The target is an NfeD family protein from Cyanobacteriota.

Target sequence: MSQFFDGMATVSKTIRPPFAGRVHFRGTWWNAVCQSSTTLNPGDLVRVVDREGITLIVELVSRISTIESPETIVHLESDEVRES

Starting nanobody, numbered sequentially like the target: QVQLVESGGGLVQAGDSLRLSCAASGRTSNAIMSGWFRQALGKEREFVAVILWYGGGRYYTDSVKGRFTISRDNAKNTVYLQMNSLKPEDTAVYYCARDLLMFEDDSTYSYYSHYWGQGTQVTVSS

Computed backbone of the complex, before any changes:
Amino acid sequence: MSQFFDGMATVSKTIRPPFAGRVHFRGTWWNAVCQSSTTLNPGDLVRVVDREGITLIVELVSRISTIESPETIVHLESDEVRES
Amino acid sequence: QVQLVESGGGLVQAGDSLRLSCAASGRTSNAIMSGWFRQALGKEREFVAVILWYGGGRYYTDSVKGRFTISRDNAKNTVYLQMNSLKPEDTAVYYCARDLLMFEDDSTYSYYSHYWGQGTQVTVSS
């Protein structure tokens, strides 16, 4: 199963675990979840590692931002409003 | 079809502990995540705790952090909720969910699950 979905996608809507977001993968948009505690932001490059139904399981490959902010890391576990 | 059976509810006093179990039967695969929701009388069903299948991340609503622990036993196809330091405010029917997705939208959330249990009552008296 997972080998048929090995490939790259780009985050289109924030994925903040446990919440799903969206990715652009092979020409269309998919619901996506990240199984680590990492928040994935729009523009991030992710690898599709599995699929459950119509939802992709993804992991971070690289981040588009050229400036890494400590606040981005800190926000993974807070009740703060999502950045947009 | 998957059937979920909650157990472990009951009437207890404030400060007591309870452990809820949610056993899945029938044809199952581990879905994206499983979780516990609760519904108090006259209120809408709310998220309590979820556990991710891959990686095992655990997440809790703020009012239960530090008091409740979600866990799972894959061999028994069972998810647990350990509830410590119970308060009257925890009184509700507790439902387990499987094949659960959650979506964050502004200052709220939405959720969807194919499978829900029938619920188990937890009543905490002062």

All structures and outcomes here are computed predictions, not measurements.

Round 1 makes two CDR3 substitutions, M102L and F103K. M102 rests on target F19 and forms a backbone-to-backbone hydrogen bond with target A20, while F103 lies against target A20 and N31. The variant ranks far worse and is dropped. It cannot be placed reliably on the target, so contacts offer no explanation, though replacing a packed aromatic ring with a charged chain is plausibly costly.

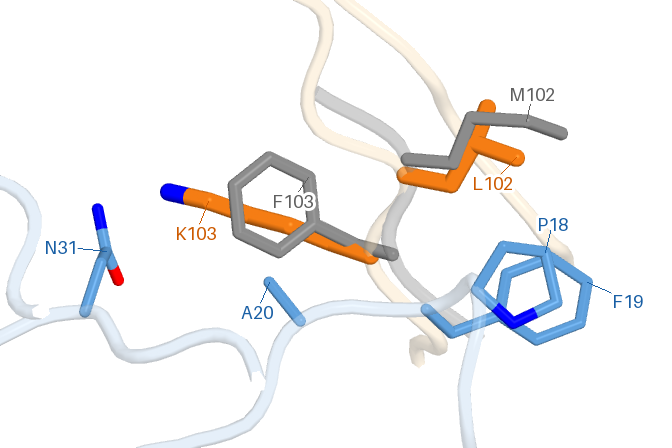
M102L and F103K beside target P18, F19, A20 and N31, with old side chains gray, new ones orange and target residues blue. Dashes in these pictures mark polar contacts in a single prediction; the text goes by what most predictions agree on, which may be fewer bonds.

Round 2 pairs A31K in CDR1 with Y54R in CDR2. A31 has no consistent contact. Y54 touches target Q35 and I57 and hydrogen-bonds to D50, E52 and, through backbone, Q35. This pair ranks better and becomes the working design. K31 forms a salt bridge with target D50 and a hydrogen bond to the R51 backbone, R54 retains the Q35 contacts, and binder Y59 gains a hydrogen bond to target S37. Positive charge probably suits this acidic patch, but neither substitution can be credited alone.

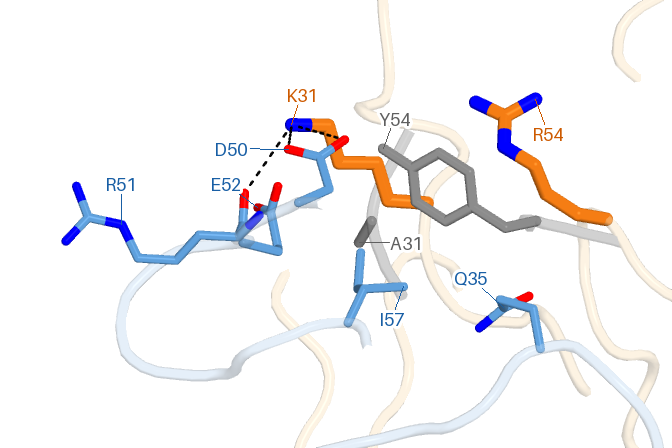
Y54R and A31K with target Q35, D50, R51, E52 and I57.

Round 3 tries K31G, removing the side chain that engages target D50 and R51. The ranking is essentially unchanged, so K31 stays. Glycine only grazes target E52. Binder I32 and R54 now reach target I57, while two backbone hydrogen bonds to Q35 and the packing of binder L52 on target P18 disappear. The lysine's salt bridge therefore appears dispensable.

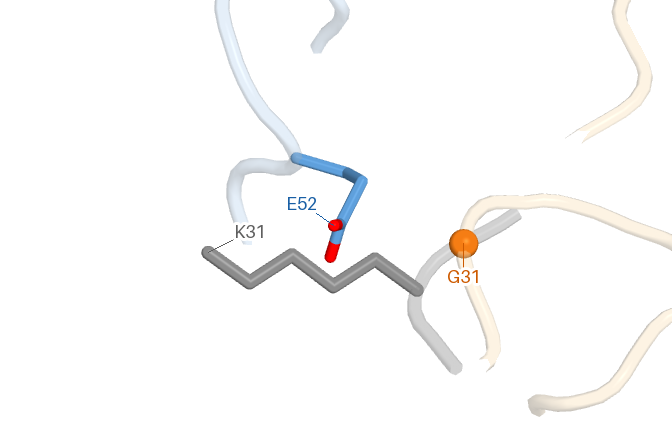
K31G near target E52, with the old binder superposed on the new pose.

Round 4 combines K31Y, L101N and F103H. K31 pairs with target D50, and in CDR3, L101 sits on target T55 and F103 on A20 and N31. The result ranks far worse. Y31 lies against target E52, but N101 and H103 only brush the surface. Since the lysine could be removed in round 3, lost hydrophobic packing in CDR3 is a likely cause, although tyrosine's bulk may also matter.

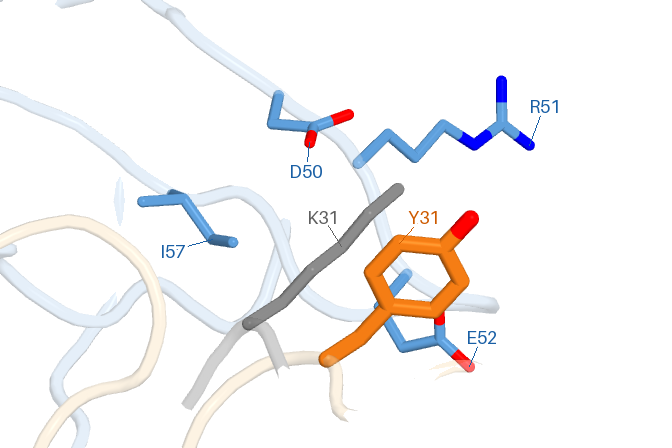
K31Y with target D50, R51, E52 and I57.

Round 5 introduces M33I in CDR1 with D99N and Y109L in CDR3. M33 contacts target P18, D99 sits near the similarly charged target E52, and Y109 leans on target F19. Together they rank worse. L109 still meets F19, but I33 and N99 make only marginal contact with P18 and E52, respectively. Shorter hydrophobic side chains may cover the target's P18–F19 loop less well, outweighing any relief of charge repulsion.

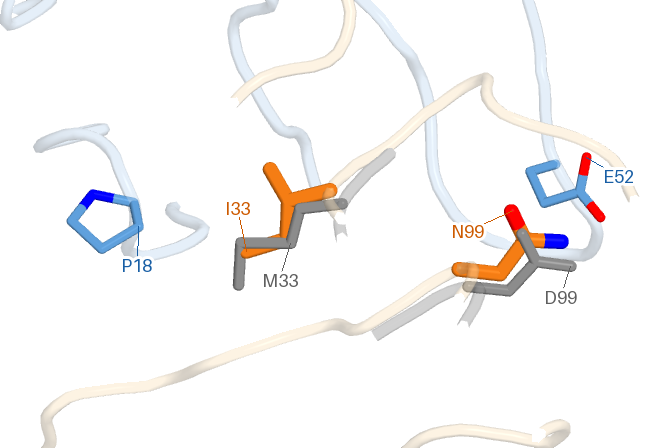
D99N and M33I with target P18 and E52.

In round 6, S29H alters a CDR1 residue that skims target E52, and V50M a CDR2 residue resting on target P18. The design ranks far worse. H29 touches and hydrogen-bonds to E52, and M50 still meets P18, but the pose moves and binder L52 leaves P18. One or both larger side chains may push the nanobody out of position.

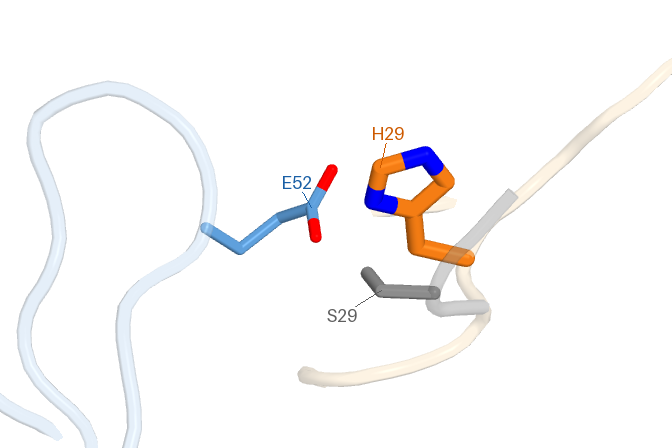
S29H next to target E52.

Round 7 tests Y59S with M102Y. Y59, in CDR2, covers target P17 and P18 and hydrogen-bonds to S37, while M102 holds target F19 and A20. The pair ranks far worse, and no dependable pose emerges. With no contacts to inspect, uncovering the prolines and crowding F19 are both only possible explanations.

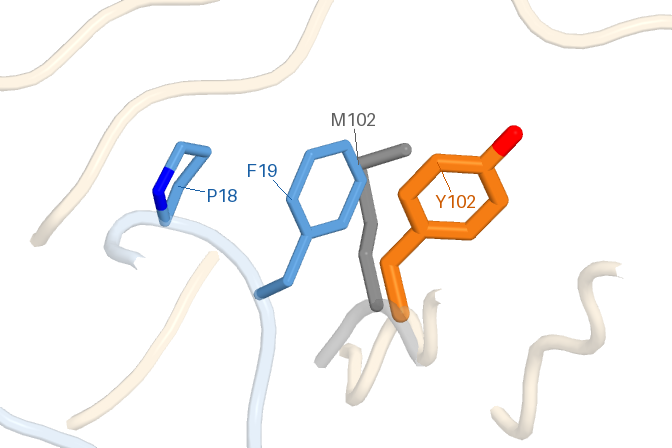
M102Y with target P18 and F19.

Round 8 brings together I32F, M102L and E104P. I32, in CDR1, touches target V33 and E52 and has a backbone hydrogen bond to Q35. M102 contacts target F19 and A20, and E104, in CDR3, touches F19 and forms a salt bridge with target R16. The variant ranks about level and is not kept. F32 spreads over target V33, E52, T55 and I57, L102 adds P18, and P104 retains only F19. Binder K31 and R54 gain salt bridges to target E52 and E59, respectively, while backbone bonds to Q35 are lost. Gains and losses may cancel.

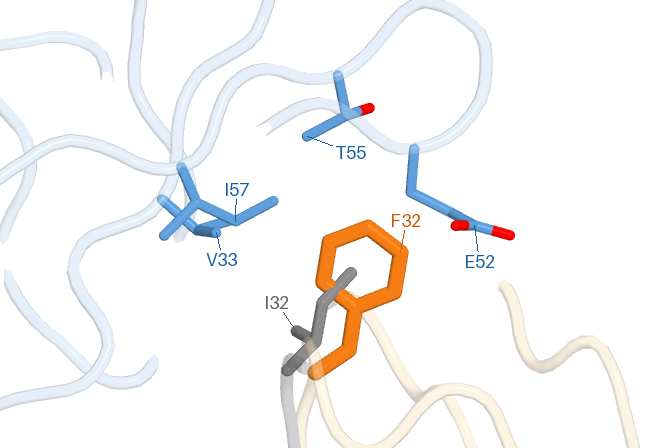
I32F with target V33, E52, T55 and I57, the old binder overlaid on the new pose.

Round 9 makes a single CDR2 substitution, W53S, where tryptophan contributes just a backbone hydrogen bond to target Q35. Serine ranks better and joins the working design. It makes the same bond, so the contacts do not explain the gain. Shedding a large ring with no packing partner on the target may let the loop settle more easily.

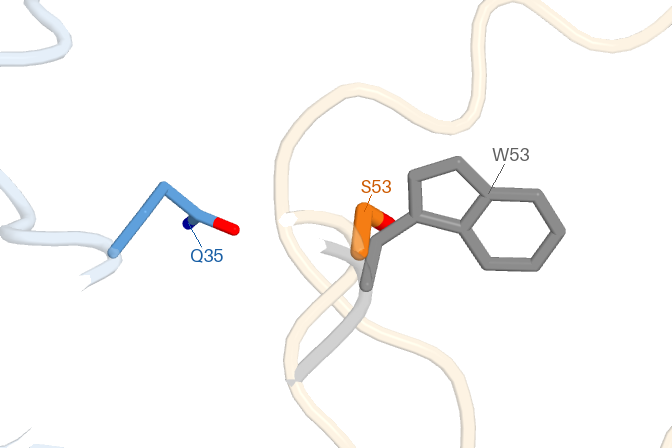
W53S beside target Q35.

Round 10 applies Y59E to the tyrosine contacting target P17, P18 and S37. On its own, this substitution ranks worse. The glutamate touches target P18 and F19 but no longer P17 or S37, and binder S53 loses its bond to target Q35, despite some new CDR1 contacts. An aromatic ring probably suits the two prolines better than a carboxylate does.

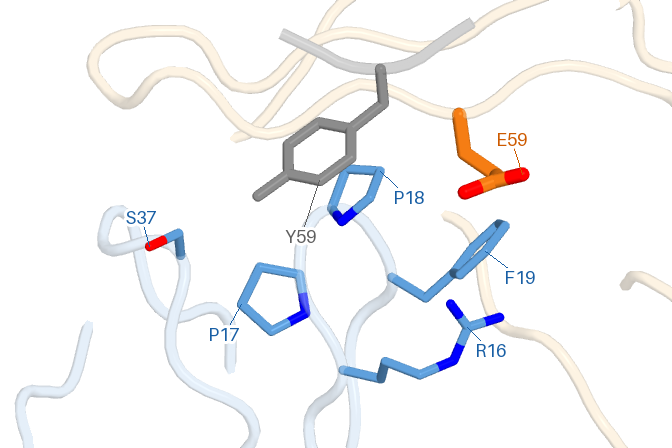
Y59E with target R16, P17, P18, F19 and S37.

Round 11 couples I32L with M102L. I32 now lies on target V33, E52 and T55 and bonds to Q35 through backbone, and M102 remains at target F19 and A20. The ranking holds roughly steady, and neither is adopted. L32 keeps only E52, L102 adds target P18, and binder Y109 leaves F19. Along with round 8, this suggests that position 32 accepts several hydrophobic shapes.

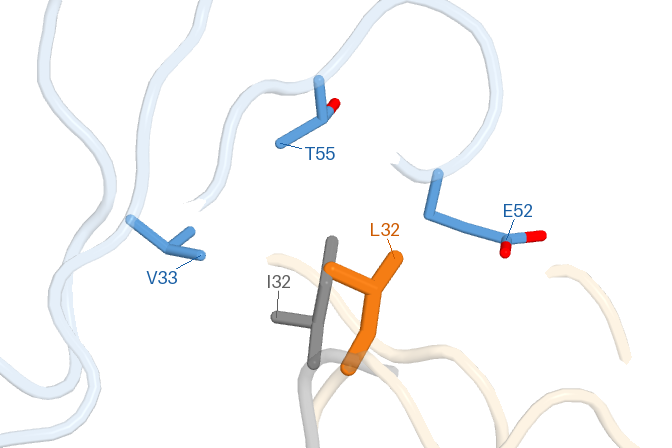
I32L with target V33, E52 and T55, the old binder aligned to the new pose.

Round 12 takes I32L, at the same V33, E52 and T55 patch of the target, together with L52S. Binder L52, in CDR2, spans target P18 and Q35. This combination ranks far worse. L32 touches V33 and E52, but S52 finds no lasting contact, the pose changes and binder S53 loses its Q35 bond. Because I32L was tolerated in round 11, the missing leucine at 52 is the likelier cause.

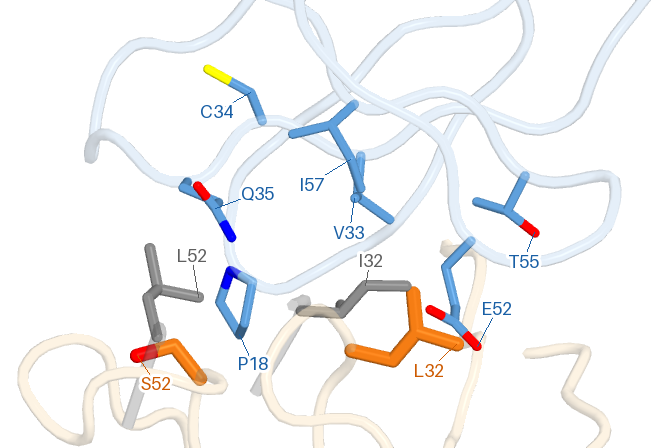
I32L and L52S with target P18, V33, C34, Q35, E52, T55 and I57.

Round 13 examines M102L alone, at the contact with target F19 and A20. It ranks about the same, and methionine is retained. Leucine preserves both interactions and adds target P18, while binder Y59 loses its bond to target S37. Either aliphatic side chain seems to fit, which points to F103K as the main liability in round 1.

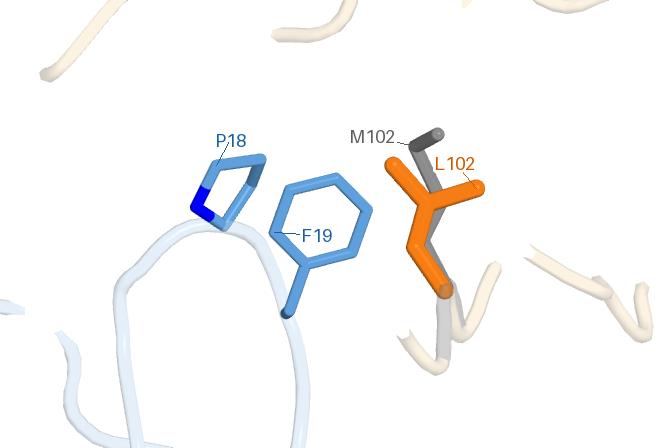
M102L against target P18 and F19.

Round 14 combines G57S, at a CDR2 glycine that just reaches target S37, with M102L at target F19 and A20. There is no clear change in rank, so the working design stands. S57 lightly brushes target Q35, S36 and S37, and L102 behaves as before. The bond from binder Y59 to S37 is again absent, suggesting that this tyrosine matters mainly for its packing.

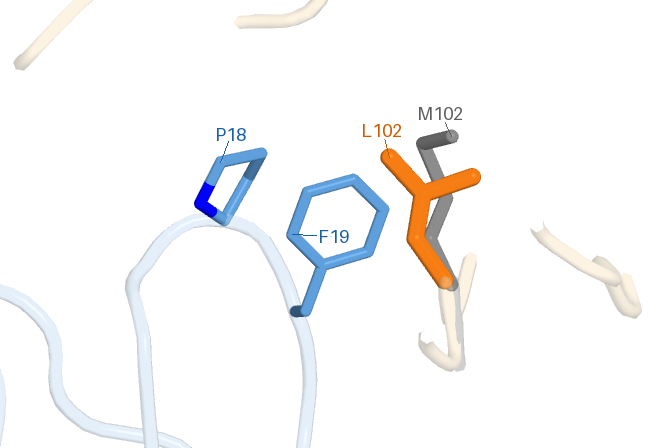
M102L with target P18 and F19.

Round 15 changes three CDR2 residues through G55N, G57A and Y59I. G55 and G57 sit at the fringe of target Q35 and S37, respectively, and Y59 covers target P17 and P18 and bonds to S37. The trio ranks worse. N55 hydrogen-bonds to the Q35 backbone, A57 remains peripheral, and I59 touches P17, P18 and S37. Losing the aromatic ring would fit rounds 7 and 10, though replacing the glycines could also strain the loop.

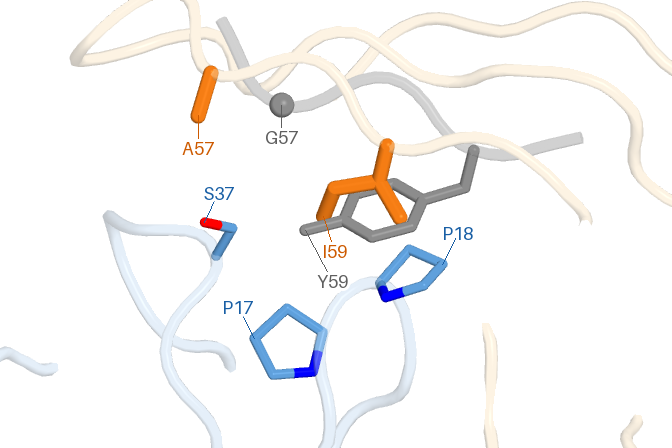
Y59I and G57A with target P17, P18 and S37.

Round 16 makes G57S, D99N and S107D. G57 grazes target S37, D99 sits near the negative charge of target E52, and S107, in CDR3, has no regular partner. The set ranks better and becomes the working design. The pose adjusts, and N99 touches and hydrogen-bonds to E52, while S57 stays peripheral and D107 makes no stable contact. Binder R54 gives up a salt bridge to target D50, and Y59 its bond to S37. Turning repulsion into a hydrogen bond is a plausible reason for the gain, but D99N is never tested alone and was part of the lower-ranked set in round 5.

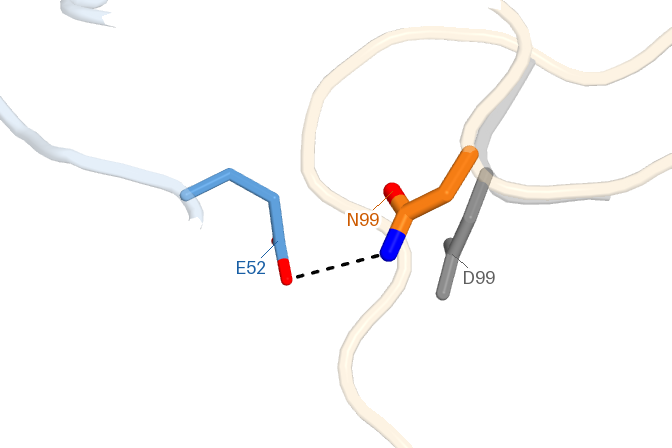
D99N beside target E52.

This design is the best overall, carrying A31K, W53S, Y54R, G57S, D99N and S107D. It ranks far better than the start, and its predicted interface is moderately confident.

Final sequence: QVQLVESGGGLVQAGDSLRLSCAASGRTSNKIMSGWFRQALGKEREFVAVILSRGGSRYYTDSVKGRFTISRDNAKNTVYLQMNSLKPEDTAVYYCARNLLMFEDDDTYSYYSHYWGQGTQVTVSS

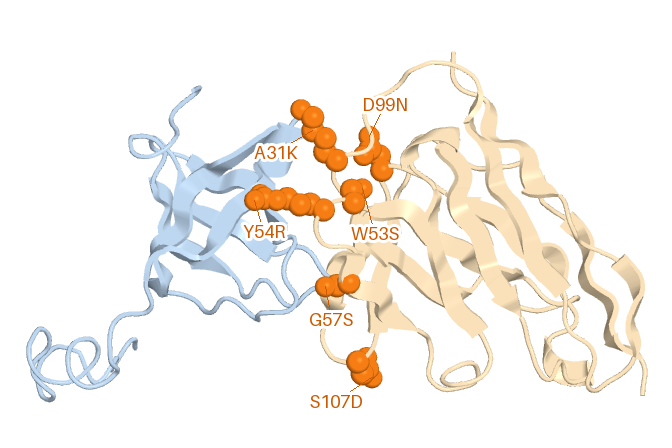
The final complex, with the target pale blue, the binder pale orange and side chains that differ from the start as orange spheres.

The predictions favor hydrophobic cover for the target loop from P17 to A20. Binder M33, V50 and L52 gather at P18, tyrosine at 59 covers both prolines, methionine or leucine at 102 meets F19 and bonds to the A20 backbone, and F103 lies on A20 and N31. Next to this, a hydrophobic residue at binder position 32 suits the area around target V33, while CDR1 and CDR2 hold target Q35 through backbone hydrogen bonds, with serine preferred to tryptophan at 53.

Near target D50, E52 and E59, the favored design offers basic or neutral polar side chains at binder positions 31, 54 and 99, and its E104 pairs with target R16. No single salt bridge is shown to be essential. The changes to avoid, mostly inferred from combined substitutions, are polar or charged replacements at 52, 59 and 103, and added bulk at 29 and 50 together.